# Refining a minibinder against a Fervidobacterium RNase H domain

The target is an RNase H type-1 domain-containing protein from Fervidobacterium.

Target sequence: MNGVIRVYTDGSYKNGMISYGFMLYGFGFDGTIKVSTSRPGTTLQNVEAELKAVLEALKYLKRNYGELNNYTIILCYDLELIKSILTNPRAQARNGYLRNYVEQFRILQQSLGCKILFEKVKGHYHEIHNRLDRAVRRKLNEVLASA

Starting binder sequence: DEREELRETAADFADFAEDRAQEIVNILGNEDFDPDDEESRDALEDAIRELRQAIKIEKIVRAAL

The two are predicted to dock like this:
């Protein structure tokens, strides 16, 4: 028996801060949103934020469920290249900014023990993603206003 | 050290650009490609957007060198 969990991710960069979050649907989740902020560790701005959003979603699932051997995770991403970055073996070979993100992703996927598929957010799913986008941008603006 | 990390990052995005360019070639060369079919157009448009983003990011990273 295989279950499906849809994971929406989003990231934003503004004024030296990043905000990144995820939203979970399916198999007991009904739009659960979690958002974090931090200072950037790279010059990749929103790309870094989106990569962190993916990693935080997988960490959250690991903490709450441990192994998901009978599950498929569908990562629903908006930022171009996220699938290419996380699935391309060449990105692991270089000692650039992307290597540590790709390594963490693979460690988390192995630890969860589940299949991960990628799906680009398209037309009719934009309304769902917009809830996450608003939460991510709101959190970023709140942090910047209190600085 | 940081310059080398930037050079390696730029190379990553150059590789992504090459991969996306090859995907465009593969899509257009597929016997089943139909420019009037929405699925065929969507796949091509996605690959083109990814190519453009890879090139843009590569340029931004190289400008920091």
């Amino acid at each position: 028996m295989n279950g499906v969990i849809r994971v929406y991710t989003d990231g934003s960069y503004k004024n030296g801060m990043i905000s990144y979050g995820f939203m979970l649907y399916g198999f007991g989740f009904d739009g659960t949103i979690k958002v974090s902020t931090s200072r950037p560790g790279t010059t990749l701005q929103n790309v870094e934020a989106e990569l962190k959003a993916v990693l935080e979603a997988l960490k959250y699932l690991k903490r709450n469920y441990g192994e998901l051997n009978n599950y498929t995770i569908i990562l629903c991403y908006d930022l171009e290249l996220i699938k290419s970055i996380l699935t391309n073996p060449r990105a692991q070979a270089r000692n650039g900014y992307l290597r540590n993100y790709v390594e963490q992703f693979r460690i988390l996927q192995q630890s969860l023990g589940c299949k991960i598929l990628f799906e680009k957010v398209k037309g009719h799913y934009h309304e769902i993603h917009n809830r996450l986008d608003r939460a991510v941008r709101r959190k970023l603006n709140e942090v910047l206003a209190s600085a | 050290d940081e310059r080398e990390e930037l050079r390696e990052t730029a190379a990553d995005f150059a590789d992504f650009a090459e991969d996306r360019a090859q995907e465009i070639v593969n899509i257009l060369g597929n016997e089943d490609f139909d420019p009037d079919d929405e699925e065929s157009r969507d796949a091509l448009e996605d690959a083109i957007r990814e190519l453009r983003q890879a090139i843009k990011i590569e340029k931004i990273v190289r400008a920091a060198l």

Every structure and binding effect described here is computed rather than measured.

## Mutant 1

The first substitution changes binder phenylalanine 16 to leucine, removing a helix 1 ring that rests against target Leu81, Ser84, Ile85, Asn88, Ala91 and Leu98. With leucine in place, the binder is predicted to fall far short of the starting design, which remains the current lead. No reliable binding pose emerges, suggesting that leucine cannot fill this largely hydrophobic patch.

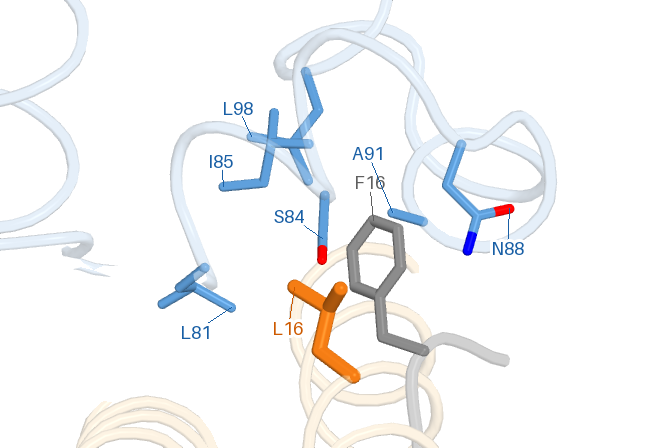
Phenylalanine 16 to leucine, with the old side chain gray, the new one orange and target residues, including Leu81, Ile85 and Leu98, blue. Throughout, dashed lines are the polar contacts of just the one model drawn; some don't hold up in repeat predictions, and the text doesn't count them.

## Mutant 2

This mutant combines phenylalanine 13 to tyrosine, aspartate 15 to proline, arginine 49 to isoleucine and valine 61 to isoleucine. Binder Phe13 contacts target Leu44, Leu81, Ile85 and Leu98, Asp15 and Arg49 pair with target Arg94 and Glu80, and Val61 grazes target Leu44. Swapping these in is expected to leave a much weaker binder. Its placement is uncertain; proline may disrupt helix 1, but no single substitution can be blamed.

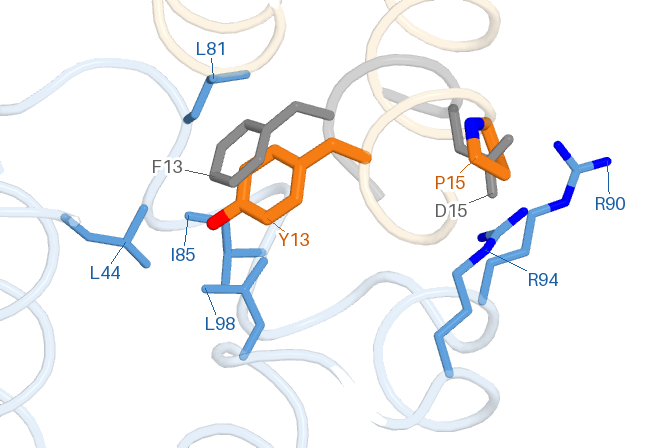
Phenylalanine 13 to tyrosine and aspartate 15 to proline, overlaid on the earlier pose near target Leu81 and Arg94.

## Mutant 3

Changing glutamine 53 to leucine replaces a helix 2 residue that touches target Leu79, Glu80 and Leu81 and hydrogen-bonds to the Glu80 backbone. Introduce it and you get a large improvement in predicted binding, making this the current lead. Binder Leu53 and Phe13 both gain contact with target Val47. A nonpolar side chain probably suits these greasy surroundings well enough to outweigh the lost hydrogen bond.

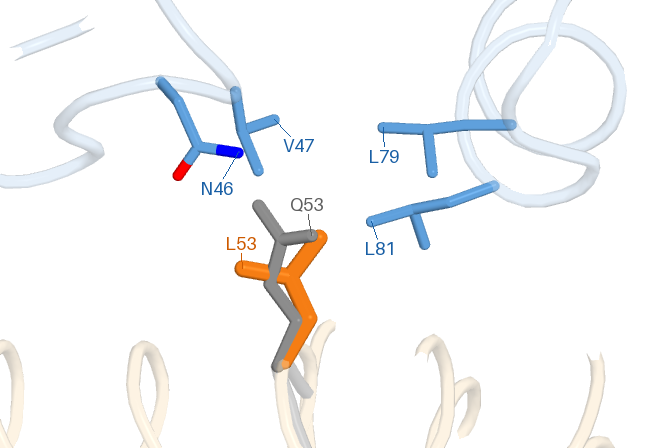
Glutamine 53 to leucine near target Val47, Leu79 and Leu81, with the old binder overlaid on the new pose.

## Mutant 4

Next come glutamate 8 to leucine, threonine 9 to phenylalanine, arginine 20 to glutamine and isoleucine 57 to phenylalanine. Binder Glu8 and Thr9 hydrogen-bond to the target backbone at Asn95 and Tyr97, while Arg20 and Ile57 touch target Glu80 and Leu44. With these in place, the binder is predicted to badly underperform the current lead. It finds no convincing pose, perhaps because the added rings crowd the interface.

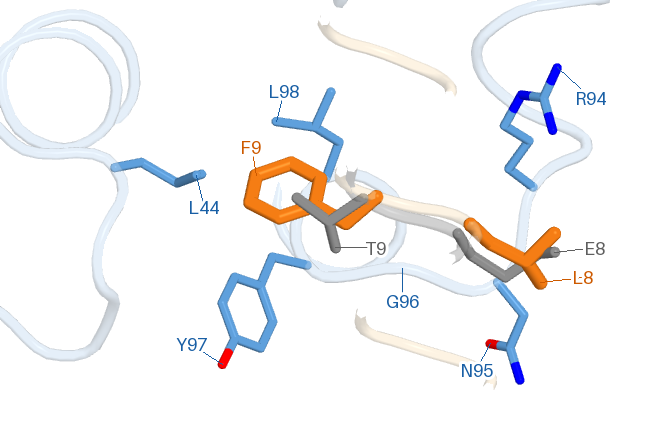
Threonine 9 to phenylalanine and glutamate 8 to leucine, overlaid on the earlier pose near target Asn95 and Tyr97.

## Mutant 5

Aspartate 12 to glutamine neutralizes a binder residue that touches target Leu98 and forms a salt bridge with target Arg94. The swap is expected to leave a weaker binder. Gln12 still touches both neighbors, so the missing charge pair is the likely cost, despite new salt bridges elsewhere.

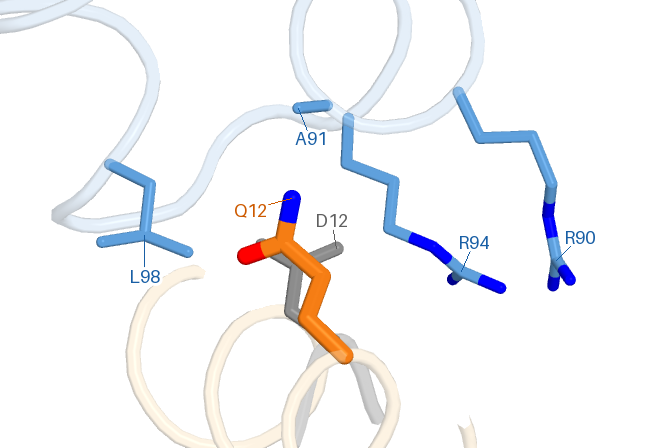
Aspartate 12 to glutamine beside target Arg94 and Leu98.

## Mutant 6

Here the substitutions are glutamate 5 to proline, phenylalanine 13 to tyrosine, aspartate 15 to serine and arginine 20 to lysine. On the target, the original residues respectively meet Gly96 and Tyr97, the hydrophobic patch, Arg94, and Glu80. Introduce all four and predicted binding declines steeply. No dependable pose shows why, though burying a tyrosine hydroxyl could be costly both here and in mutant 2.

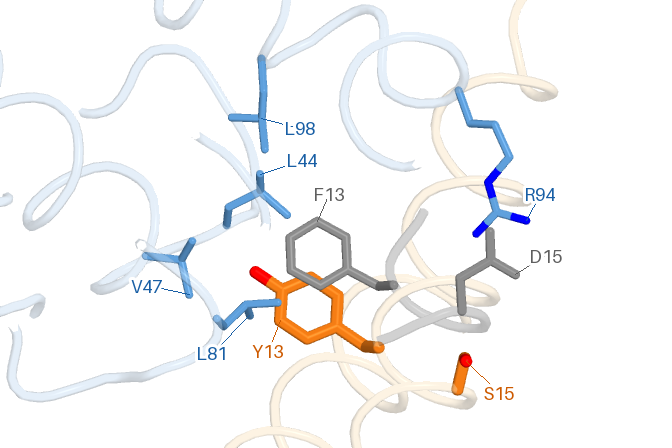
Phenylalanine 13 to tyrosine and aspartate 15 to serine near target Val47, Leu81 and Arg94.

## Mutant 7

Glutamate 8 to serine shortens the binder side chain that hydrogen-bonds to the backbone of target Asn95. With serine in place, the binder is predicted to roughly match the current lead, which is retained. Ser8 touches target Arg94 instead, suggesting that the hydrogen bond is dispensable.

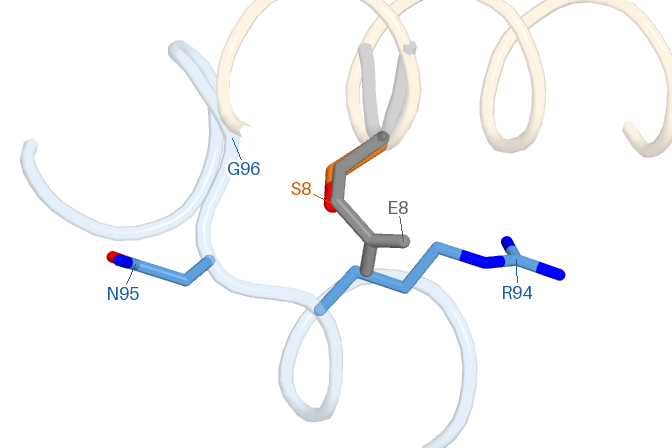
Glutamate 8 to serine beside target Arg94 and Asn95.

## Mutant 8

Phenylalanine 16 to arginine replaces the ring lying against target Leu81, Ser84, Ile85, Ala91 and Leu98. Swapping in arginine is expected to leave a far weaker binder. No clear pose results, plausibly because a charged group is poorly accommodated among nonpolar side chains.

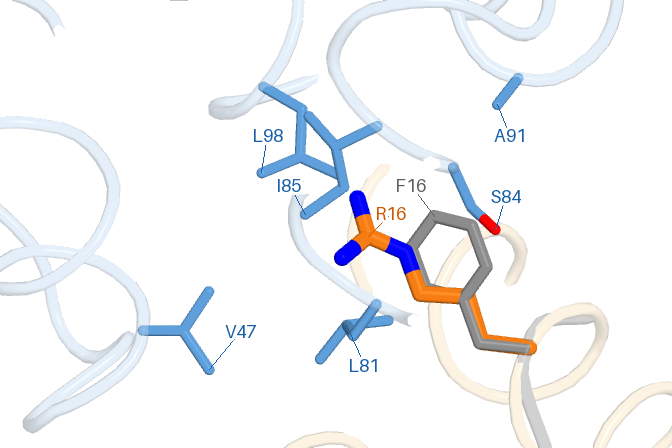
Phenylalanine 16 to arginine, overlaid on the earlier pose near target Leu81, Ile85 and Leu98.

## Mutant 9

Aspartate 1 to asparagine alters the binder's first residue, which has no lasting target contact. Introduce it and you get essentially no shift in predicted binding, so the current lead stands. Asn1 also stays clear of the target, which probably explains the indifference.

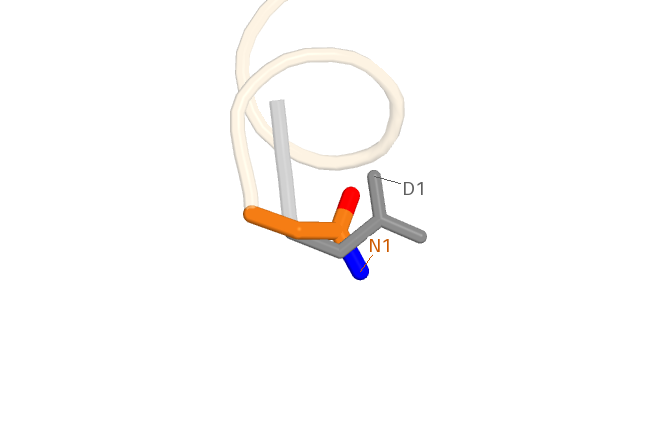
Aspartate 1 to asparagine, with no target residue near enough to draw.

## Mutant 10

Arginine 49 to aspartate reverses a helix 2 charge that now pairs with target Asp78 and lies near target Lys120. With aspartate in place, the binder is predicted to trail the current lead by a wide margin. Its pose becomes uncertain, possibly because attraction to target Asp78 turns into repulsion.

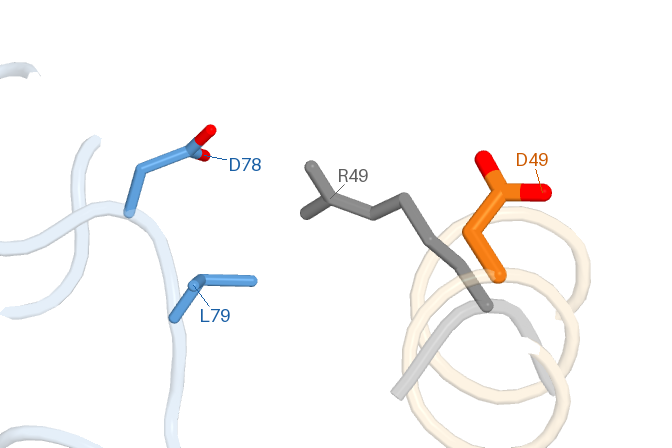
Arginine 49 to aspartate beside target Asp78 and Leu79.

## Mutant 11

Glutamate 8 to alanine revisits the binder's link to target Asn95. Swapping in alanine is expected to leave an about equally good binder, and the current lead stays. Like serine, Ala8 touches target Arg94, reinforcing the inference that this position needs no hydrogen bond.

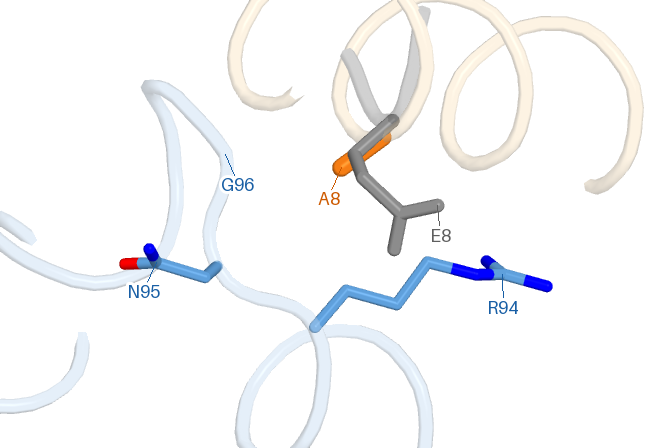
Glutamate 8 to alanine beside target Arg94 and Asn95.

## Mutant 12

Glutamate 5 to methionine changes a binder residue resting on target Gly96 and Tyr97. Introduce it and computed binding hardly moves, leaving the current lead unchanged. Met5 still touches target Tyr97, so this contact seems not to require a negative charge.

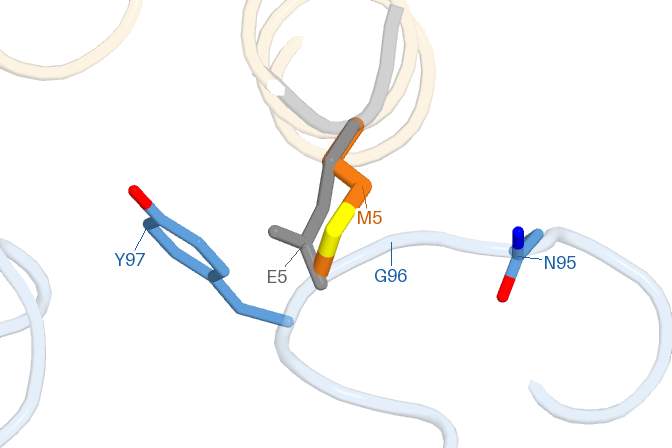
Glutamate 5 to methionine beside target Gly96 and Tyr97.

## Mutant 13

Helix 2 receives aspartate 42 to glutamate, glutamate 50 to serine, isoleucine 57 to alanine and lysine 59 to arginine. Binder Glu50 hydrogen-bonds to the target backbone at Glu80 and Leu81 and pairs with target Lys120. Ile57 touches target Leu44, while the other two lack stable contacts.

With these in place, the binder is predicted to greatly underperform the current lead. Ser50 keeps only the bond to target Leu81, and Ala57 loses contact. Either shortening could contribute.

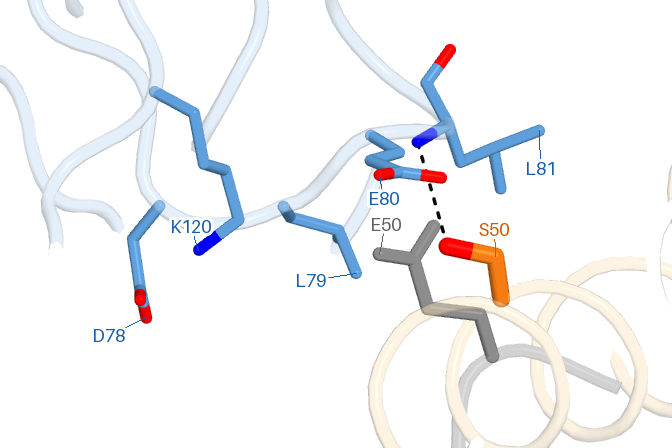
Glutamate 50 to serine near target Glu80, Leu81 and Lys120.

## Mutant 14

This mutant carries glutamate 5 to methionine, glutamate 23 to lysine, glutamate 50 to aspartate and valine 61 to glutamine. Binder Glu5 and Glu50 make the contacts just described, Glu23 has no regular partner, and Val61 brushes target Thr43 and Leu44. Swapping these in is expected to give a stronger binder, and all four join Leu53 in the current lead.

Binder Lys23 forms a salt bridge with target Glu80, and Gln61 hydrogen-bonds to target Thr43. Asp50 keeps the backbone bond to target Leu81 but sits near the like charge of target Glu80. The new polar pairings may explain the gain, though neither is tested alone; Met5 by itself is neutral.

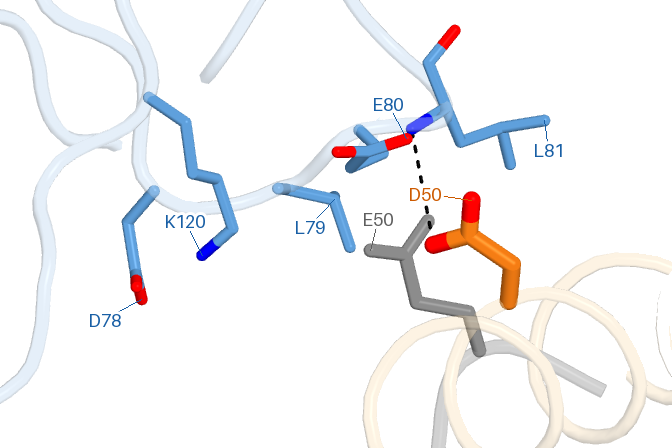
Glutamate 50 to aspartate near target Glu80, Leu81 and Lys120.

## Mutant 15

Helix 1 takes threonine 9 to valine, aspartate 15 to glutamate, phenylalanine 16 to leucine and arginine 20 to lysine. On the target, the outgoing residues respectively engage Tyr97, Arg90 and Arg94, the hydrophobic patch, and Ser84. Introduce the set and you get a sharp decline in predicted binding. No trustworthy pose remains; judging from mutant 1, Leu16 could suffice to explain that.

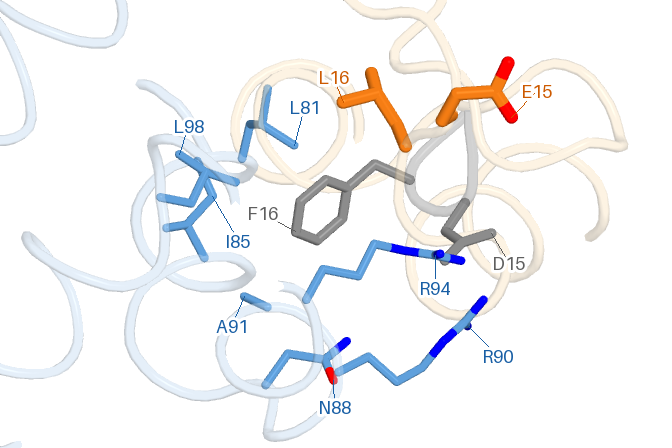
Phenylalanine 16 to leucine and aspartate 15 to glutamate, overlaid on the earlier pose near target Ile85, Arg90 and Arg94.

## Mutant 16

Phenylalanine 16 to tyrosine adds a hydroxyl to the ring contacting target Leu81, Ser84, Ile85 and Leu98. With tyrosine in place, the binder is predicted to fall far behind the current lead. It adopts a different pose, with Tyr16 hydrogen-bonding to target Asn46 and touching target Val47 and Leu79. The original site apparently tolerates the extra polar group poorly.

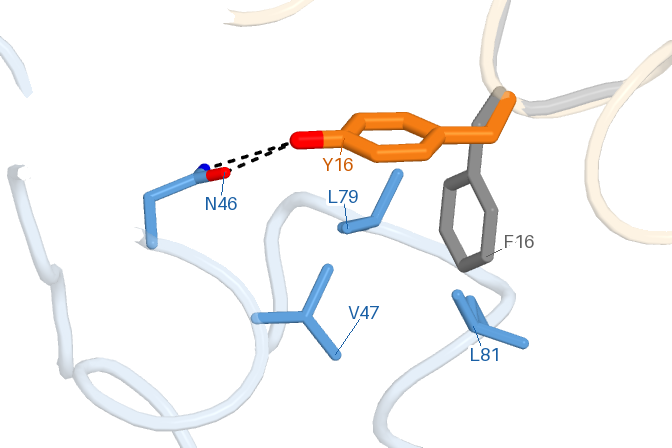
Phenylalanine 16 to tyrosine near target Asn46, Val47 and Leu79, with the old binder overlaid on the new pose.

## Mutant 17

The substitutions are methionine 5 to lysine, leucine 6 to histidine, aspartate 15 to asparagine and isoleucine 60 to leucine. Binder Met5 and Leu6 lean on target Tyr97, Asp15 pairs with target Arg90 and Arg94, and Ile60 touches target Gln45. Swapping these in is expected to leave a weaker binder. Hydrogen bonds form to target Asn95, Tyr97 and Arg90, but they may not repay the salt bridges lost at binder position 15.

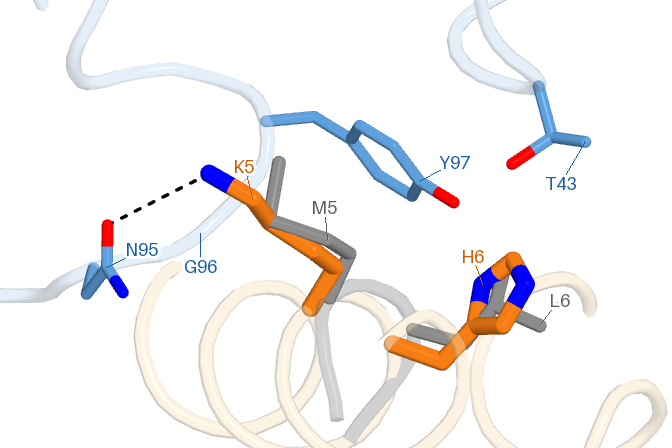
Methionine 5 to lysine and leucine 6 to histidine near target Asn95 and Tyr97.

## Mutant 18

Arginine 20 to phenylalanine replaces a helix 1 residue that hydrogen-bonds to target Ser84. Introduce it and you get an improvement in predicted binding, so this becomes the current lead. Phe20 settles against target Glu80 and Leu81, and binder Asp50 gains a hydrogen bond to the target's Glu80 backbone. The ring probably helps by extending the hydrophobic face formed by binder Phe13 and Phe16.

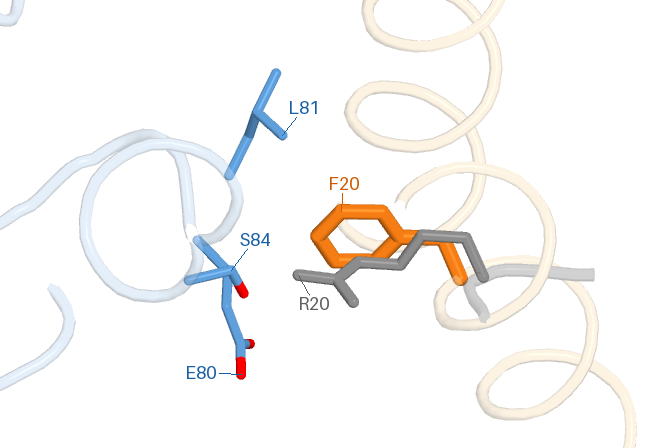
Arginine 20 to phenylalanine beside target Glu80, Leu81 and Ser84.

## What this target wants

The best design is mutant 18, predicted to bind far better than the start. It carries the new residues Met5, Phe20, Lys23, Asp50, Leu53 and Gln61.

Final binder sequence: DEREMLRETAADFADFAEDFAQKIVNILGNEDFDPDDEESRDALEDAIRDLRLAIKIEKIQRAAL

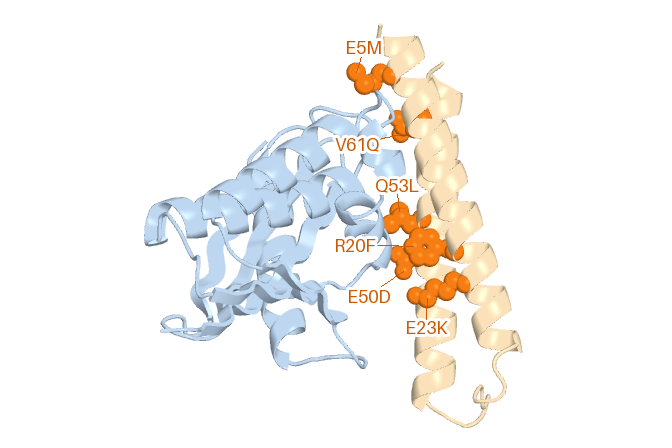
The final complex, with the target pale blue, the binder pale orange and side chains that differ from the start as orange spheres.

The predictions favor a hydrophobic center, with binder Phe13, Phe16, Phe20 and Leu53 covering the target surface around Val47, Leu81 and Ile85. Single substitutions support the last three, while the case for Phe13 rests on contacts and combined changes.

Around that center they favor complementary charges, especially binder Asp12 facing target Arg94 and binder Arg49 facing target Asp78. Binder Asp15, Lys23, Ile57 and Gln61 may also help, though their effects are not isolated. Positions 1, 5 and 8 tolerate some variation.

The predictions argue against a smaller or more polar side chain at binder position 16, a neutral amide at 12 and an acid at 49.